Side-chain replacements in a minibinder against hydroxysteroid dehydrogenase-like protein 2

The starting design was a 65-residue binder of three helices, modelled against hydroxysteroid dehydrogenase-like protein 2. All structures and binding outcomes described here were predicted by computer, and none was measured.

Target sequence: MKNTGKLKGKTLFITGASRGIGKAIALKAARDGANIVIAAKTADPHPKLPGTIYTAAEEIERAGGKALPCIVDVRDERQVQQAVEAAVAKFGGIDIVINNASAISLTPTLETDMKRYDLMQNINTRGTFLVSKTCLPYLLKSDNPHILNLSPPLNMKPHWFANHTAYTIAKYGMSMCVLGMAEEFRSQGVAVNALWPRTTIHTAAIEMLSGSESAKYARKPEIMADAAYAIICRDAREYTGNFFMDDEVLLDVGVRDFSKYACSPENMHNLQLDIFLDDEGPFAKL

Starting binder sequence: DHWHAMQLIALVEDAEEFGDKEFTDKAIDLVQEYFKLLRAGDPKADKLHKEIMAYGNEQIKKINN

Backbone model:
């Protein structure tokens, strides 16, 4: 999907944007000349896990955007508020929020450490609520404001809860924010939507830890970046309260060839579905 | 199981985000060894997975205290 310039001068507040999907969204928007607030905790370089808020800022500026790196733990109300204030001071406002920060633990109920439960709940659900709440006063001043949560459709079949109930609750809480906030702010023109990948997404962290073999079953982060871009460029008043899949968003804007998004295009018929999806992967539709 | 394996990658990310350099370095080494065993079809991979999860839970418990 091609950039149209629609995000030029718009300010995006993106959590978890130092690497992975969050950074890919940031880079896509930066190609329009957008302003990017990089809200993440990773400030110090690690020799084995590259990607900090500062290296992401350099990449964003090379792509044509402006960057503001902010050290943010999304659990910390003060850090979120300080980052929002810094963004407003530097860029004059906030137009778009991408809630991408996440924590994952896929353990059965009796094996779930409650500190791990609290971490997931506080980052995924509470963090999404807190970031959205803190940005909303500025979103209400934007001419086309969006909140986009990287969270799943609310598939309520019991088997998507079993053996990872704590994680399911924490991710579904992000999507429940879409249900509530989209309706609450509909008359004021703030769009609130969710976006989820059809397949697993292969990140640099996955490559470094597990090697390239898992890439054969995955798509590139660029599919999520292109889908997010397509959503946030839409008229906020006409495009709210939706639970989007990345491939379906891209179909709606005329993308037909998905082979470029597969890490191994020769294996595009054999991709791993992401969690919470009932066998309706891109093979069934594409 | 793909999700069982992805859980360990998430542990490394948690170590980097909420832990310290020692936790991060050890988590990376353990998880890389896990995937090495998994690719080799070595049944020790299952035992190592349990050990990594236990180590991660102890480290996160210390951070949240």
């Amino acid at each position: 999907m091609k950039n149209t310039g629609k995000l030029k001068g718009k300010t995006l507040f993106i959590t978890g944007a130092s690497r992975g999907i969050g950074k890919a969204i940031a880079l896509k928007a930066a190609r329009d000349g957008a302003n990017i607030v990089i809200a993440a905790k990773t400030a110090d370089p690690h020799p084995k896990l590259p990607g900090t808020i500062y290296t992401a800022a350099e990449e964003i500026e090379r792509a044509g955007g402006k960057a503001l790196p902010c050290i943010v733990d999304v659990r910390d109300e003060r850090q979120v508020q300080q980052a929002v204030e810094a963004a407003v001071a530097k860029f004059g406002g906030i137009d778009i929020v991408i809630n991408n920060a996440s924590a994952i633990s896929l353990t059965p109920t009796l094996e779930t450490d409650m500190k791990r439960y609290d971490l997931m709940q506080n980052i995924n659900t509470r963090g999404t609520f807190l970031v959205s709440k803190t940005c909303l006063p500025y979103l209400l001043k934007s001419d086309n404001p969006h909140i986009l949560n990287l969270s799943p459709p609310l598939n309520m079949k019991p088997h998507w809860f079993a053996n990872h109930t704590a994680y399911t609750i924490a991710k579904y809480g992000m999507s429940m924010c879409v249900l509530g906030m989209a309706e609450e702010f509909r008359s004021q023109g703030v769009a609130v939507n969710a976006l989820w990948p059809r397949t697993t997404i292969h990140t640099a962290a996955i490559e470094m830890l597990s090697g390239s073999e898992s890439a054969k079953y995955a798509r590139k982060p660029e599919i999520m970046a292109d889908a997010a871009y397509a959503i946030i460029c839409r008229d906020a008043r006409e495009y709210t309260g939706n639970f989007f899949m990345d491939d379906e968003v891209l179909l709606d804007v005329g993308v037909r060839d998905f082979s470029k998004y597969a890490c191994s295009p020769e294996n595009m018929h054999n991709l791993q579905l992401d969690i919470f999806l009932d066998d309706e992967g891109p093979f069934a539709k594409l | 199981d793909h999700w069982h394996a992805m859980q360990l990658i998430a542990l490394v990310e948690d170590a980097e985000e909420f832990g310290d350099k020692e936790f991060t370095d050890k988590a990376i080494d353990l998880v890389q060894e896990y995937f090495k065993l998994l690719r080799a079809g070595d049944p020790k991979a299952d035992k190592l997975h349990k050990e990594i999860m236990a180590y991660g839970n102890e480290q996160i418990k210390k951070i949240n205290n």

The binder's first helix supplied much of the interface. Its Trp3 lay against target Leu106, Ile9 against Ile206 and Leu209, and Phe18 against a patch that included Lys41, Leu119 and Ile123. Its Asp14 and Glu16 formed salt bridges with target Arg116 and Arg19, respectively. The second helix ran past target His46, Lys48 and Leu49 and the stretch from Met208 to Ser210, while the third helix and the tail met target Asp113, Lys115 and Arg116. Each candidate was made from the running best and compared with it.

Predicted binding to the target under N64P was improved. Asn64, in the binder's tail, had rested against target Lys115. With proline there, both residue 64 and its neighbour Ile63 made backbone hydrogen bonds to that lysine, although binder Asn57 lost touch with target Asp113. Proline restricts the backbone, and it may have held the tail in a shape suited to these bonds. This candidate became the running best.

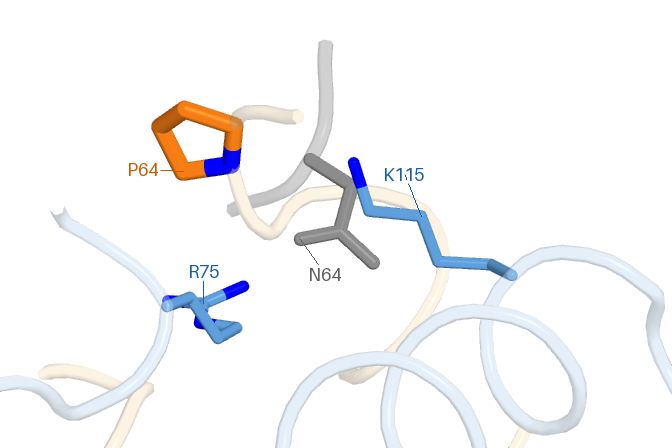
N64P near target Arg75 and Lys115, with the old side chain in gray, the new one in orange and the target's residues in blue. Throughout, dashed lines are the polar contacts of just the one model drawn; the description keeps to bonds found in a majority of the models.

Carrying F18L, the binder formed a predicted interaction weaker than that of the running best. Phe18, in the first helix, had covered target Lys41, Arg75, Leu119 and Ile123. Leucine packed against Leu119 alone, with a backbone hydrogen bond to Lys41. A broad aromatic ring can lie against both aliphatic residues and the hydrocarbon stems of basic ones, and leucine was probably too small to do the same. Phe18 was retained.

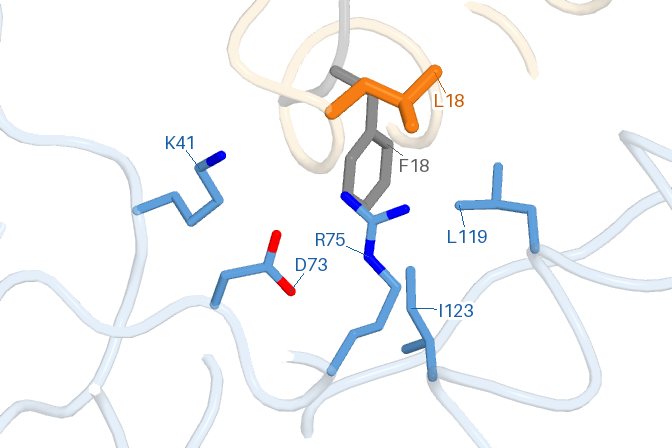
F18L beside target Lys41, Asp73, Arg75, Leu119 and Ile123.

E16Q/I28Q weakened binding in the model. In the first helix, Gln16 reduced the salt bridge with target Arg19 to a neutral hydrogen bond, though it added contacts with Thr42, His46 and the Leu49 backbone. In the second helix, Gln28 kept isoleucine's contacts with target Lys48 and Leu209 but lost those with His46 and Leu49. Either the missing charge or the poorer hydrophobic packing could have been responsible, and neither replacement was kept.

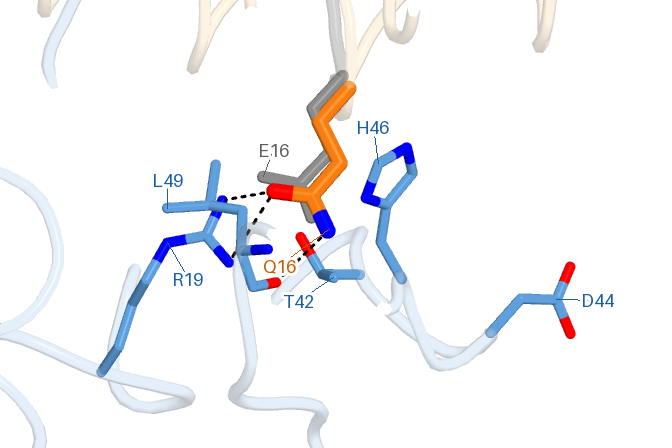
E16Q with target Arg19, Thr42, Asp44, His46 and Leu49.

Under F18N/F35P, computed binding was severely impaired. The small, polar Asn18 only grazed target Lys41 and Arg75 and no longer reached Leu119 or Ile123. Pro35 still touched target Ser210, as phenylalanine had, but a proline within a helix removes a backbone hydrogen-bond donor and may have strained the second helix. The two effects could not be separated, and the pair was discarded.

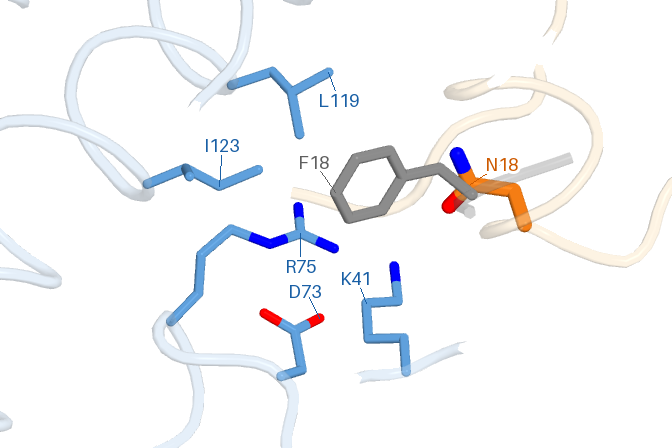
F18N with target Lys41, Asp73, Arg75, Leu119 and Ile123.

With I9S/I28E, the binder was predicted to interact far more weakly than the running best. Both isoleucines, one from each of the first two helices, had packed against target Leu209. Ser9 scarcely reached that residue or Ile206. Glu28 hydrogen-bonded to target His46 and touched Met208, but gave up Lys48, Leu49 and Leu209. Together the replacements stripped nonpolar cover from a hydrophobic patch, a likely cause of the loss, and both isoleucines stayed.

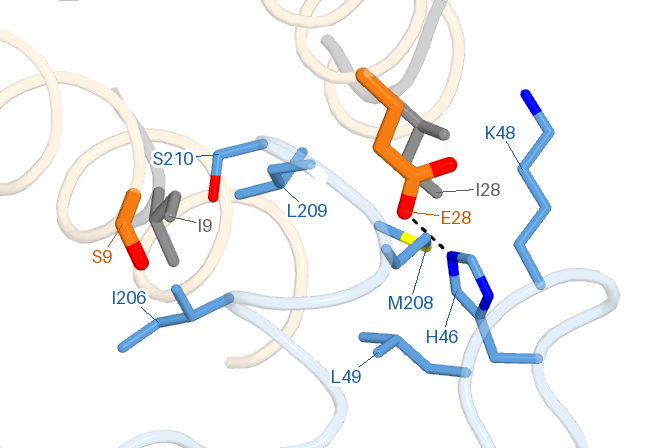
I9S and I28E among target His46, Lys48, Leu49, Ile206, Met208, Leu209 and Ser210.

D14E/K21E improved predicted binding. Glu14, in the first helix, preserved the salt bridge that aspartate had made with target Arg116, and binder Asn57 gained a hydrogen bond to the same arginine. Residue 21, in the second helix, had no lasting contact with the target before or after. Glutamate's extra reach may have positioned Arg116 better, or the added negative charge may have suited the basic surface nearby. Neither replacement could be credited alone, and both were carried forward.

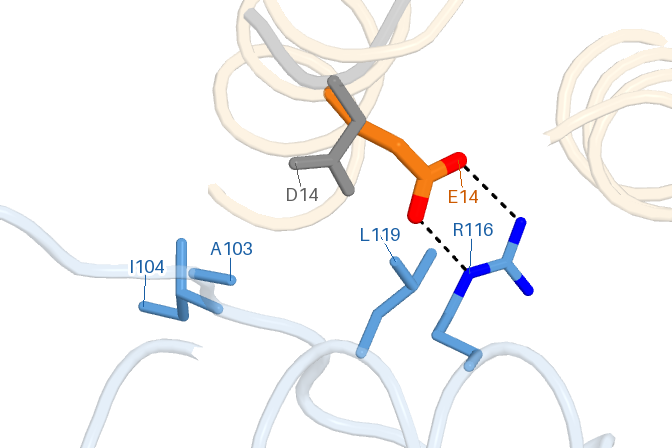
D14E with target Ala103, Ile104, Arg116 and Leu119.

Modelled binding under E14K was impaired. Lysine found a hydrogen bond to the backbone of target Ser102 and packed against Ala103 and Ile123, but the salt bridge to Arg116 was gone. The new contacts apparently did not repay the exchange of an attractive charge for a repulsive one near that arginine. Glu14 remained.

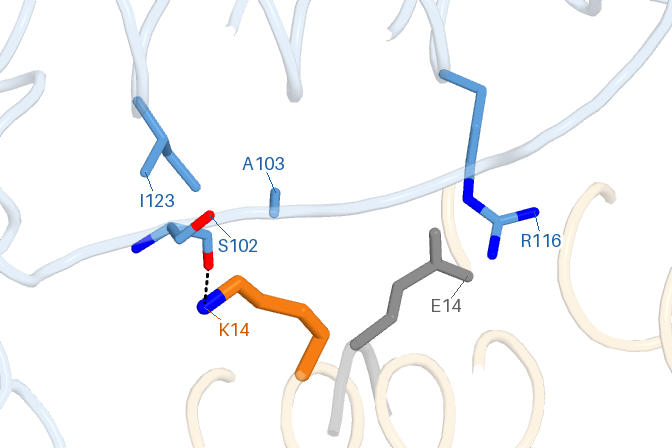
E14K with target Ser102, Ala103, Arg116 and Ile123.

Carrying D25S, the binder formed a stronger predicted interaction than the running best. Asp25, in the second helix, had hydrogen-bonded to target His46, which serine only brushed, so the local contacts did not explain the gain. Farther away, binder Met6 and Ala10 settled against target Leu106, and Trp3 exchanged target Thr200 and Asp274 for His164. A small adjustment in how the first helix sat may have helped. This candidate became the running best.

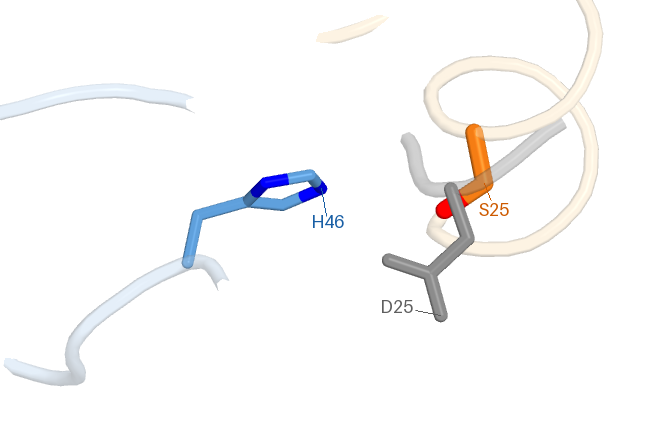
D25S beside target His46.

N57Q greatly weakened binding in the prediction. Asn57, in the third helix, had hydrogen-bonded to target Arg116, whereas glutamine bonded to Asp113. In the first helix, Ala10 and Glu13 also lost their packing on target Leu106 and Ile104, respectively. Glutamine offers the same amide one carbon farther out, which suggested that the reach of the side chain mattered here. Asn57 was kept.

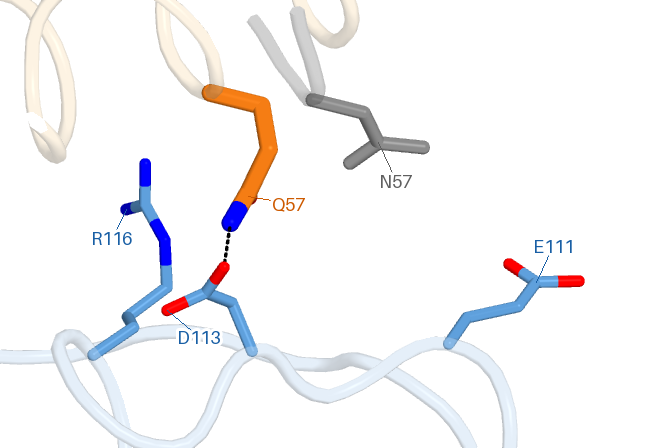
N57Q with target Glu111, Asp113 and Arg116.

Predicted binding under F35Y was sharply impaired. In the second helix, tyrosine lay against target Leu209 and Ser210 just as phenylalanine had, so its own contacts offered no explanation. Elsewhere, binder Glu17 lost a salt bridge with target Lys41, and Ala10 and Glu13 again left Leu106 and Ile104. The added hydroxyl may have been hard to accommodate without disturbing the fit. The replacement was dropped.

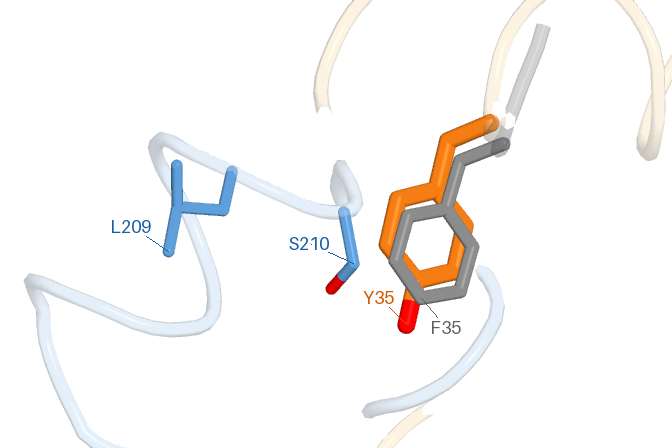
F35Y against target Leu209 and Ser210.

Carrying S25G, the binder had a computed interaction much weaker than that of the running best. Serine had made only glancing contact with target His46, and glycine did little more with His46 and Lys48, so no substantial local contact was lost. Glycine's flexibility makes it a poor helix former, and a less stable second helix was a plausible cause. Ser25 was retained.

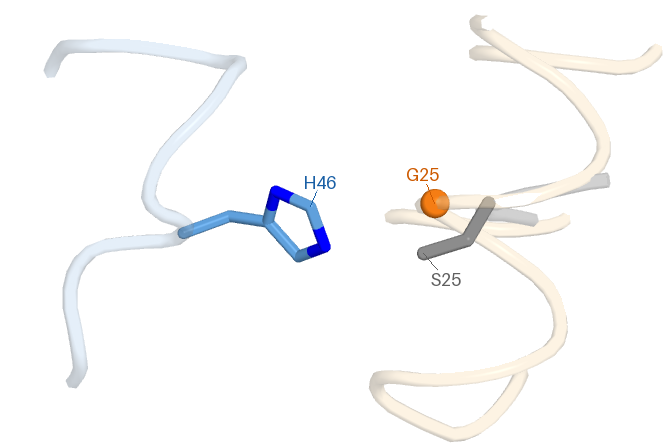
S25G beside target His46.

N57L/K61A weakened modelled binding by a wide margin. Leu57 packed against target Asp113 and could not make asparagine's side-chain hydrogen bond to Arg116. Farther along the third helix, Lys61 had only skimmed target Asp113 and Lys115, and Ala61 made a backbone hydrogen bond to the latter. The result agreed with N57Q in pointing to the Arg116 bond, although K61A may have contributed. Neither was adopted.

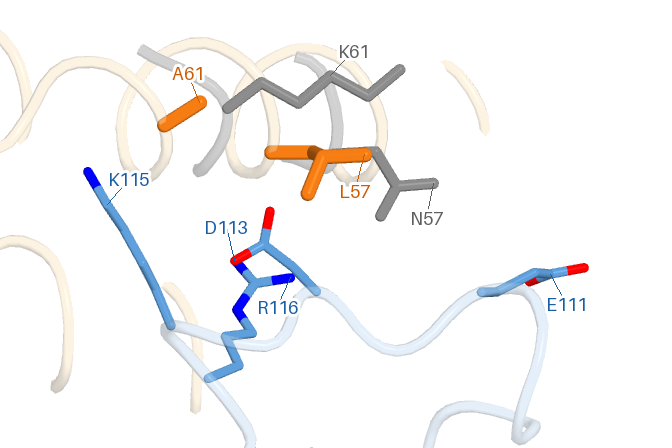
N57L and K61A with target Glu111, Asp113, Lys115 and Arg116.

Binding under E16Y was predicted to be impaired. Tyrosine spread over target Arg19, Thr42, His46 and Leu49 and hydrogen-bonded to the backbone of Leu49 and Gly51. Like glutamine earlier, however, it gave up the salt bridge from position 16 to Arg19. Even though binder Glu17 now paired with that arginine, a well-placed charge seemed to be worth more than the wider contact, and Glu16 stayed.

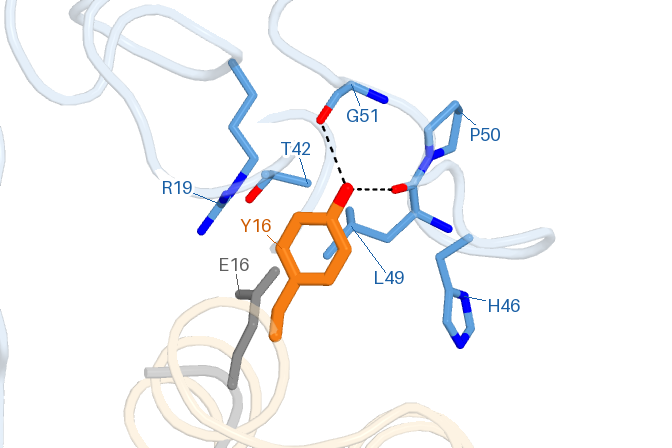
E16Y with target Arg19, Thr42, His46, Leu49, Pro50 and Gly51.

With Q32D, the predicted interaction was far weaker than that of the running best. Gln32, in the second helix, had hydrogen-bonded to the backbone of target Met208 and packed against Leu209. Aspartate made no persistent contact, and the binder shifted on the target, with Met6 and Ala10 leaving Leu106. Being shorter and lacking an amide donor, aspartate probably could not preserve this anchor. The replacement was rejected.

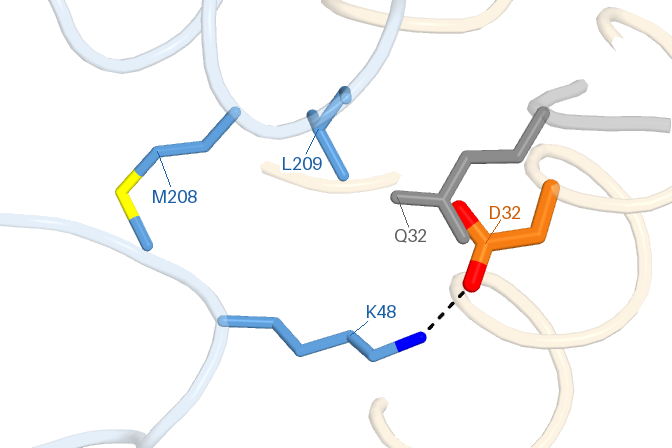
Q32D with target Lys48, Met208 and Leu209.

The best design overall was therefore the D25S candidate, which carried D14E/K21E/D25S/N64P. Its interface was modelled with confidence, and its predicted binding was far better than that of the starting design.

Final binder sequence: DHWHAMQLIALVEEAEEFGDEEFTSKAIDLVQEYFKLLRAGDPKADKLHKEIMAYGNEQIKKIPN

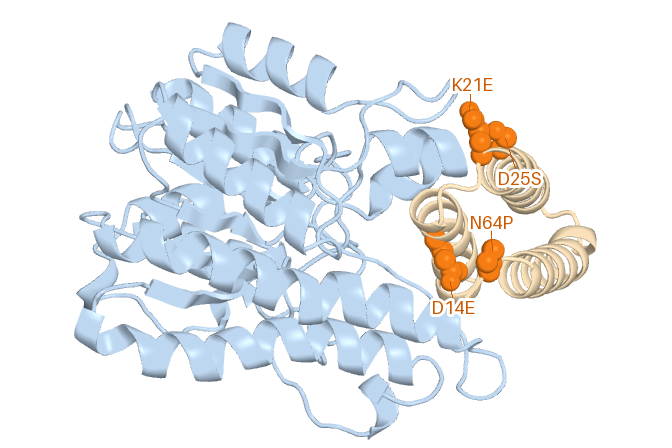
The whole final complex, with the target in pale blue, the binder in pale orange and the side chains that differ from the start as orange spheres.

Against this target, the predictions favored hydrophobic packing flanked by well-placed polar groups. Binder Ile9, Val12, Ile28, Val31 and Phe35 gathered around target Leu209, while Trp3, Met6 and Ala10 covered Leu106, although most of these positions were never varied alone. Position 18 did best with phenylalanine against target Leu119. Positions 14 and 16 favored acidic side chains facing target Arg116 and Arg19. Glutamine at 32 suited the backbone of target Met208, and asparagine at 57 suited Arg116. Serine was preferred at 25, and proline at 64 in the tail beside target Lys115.

The predictions disfavored a positive charge at 14, neutral side chains at 16, smaller ones at 18, glycine at 25, tyrosine at 35, and changes to the amides at 32 and 57. Combinations that put polar residues at 9 and 28 or proline within the second helix also fared poorly. New contacts generally did not make up for the loss of a salt bridge or of close hydrophobic packing.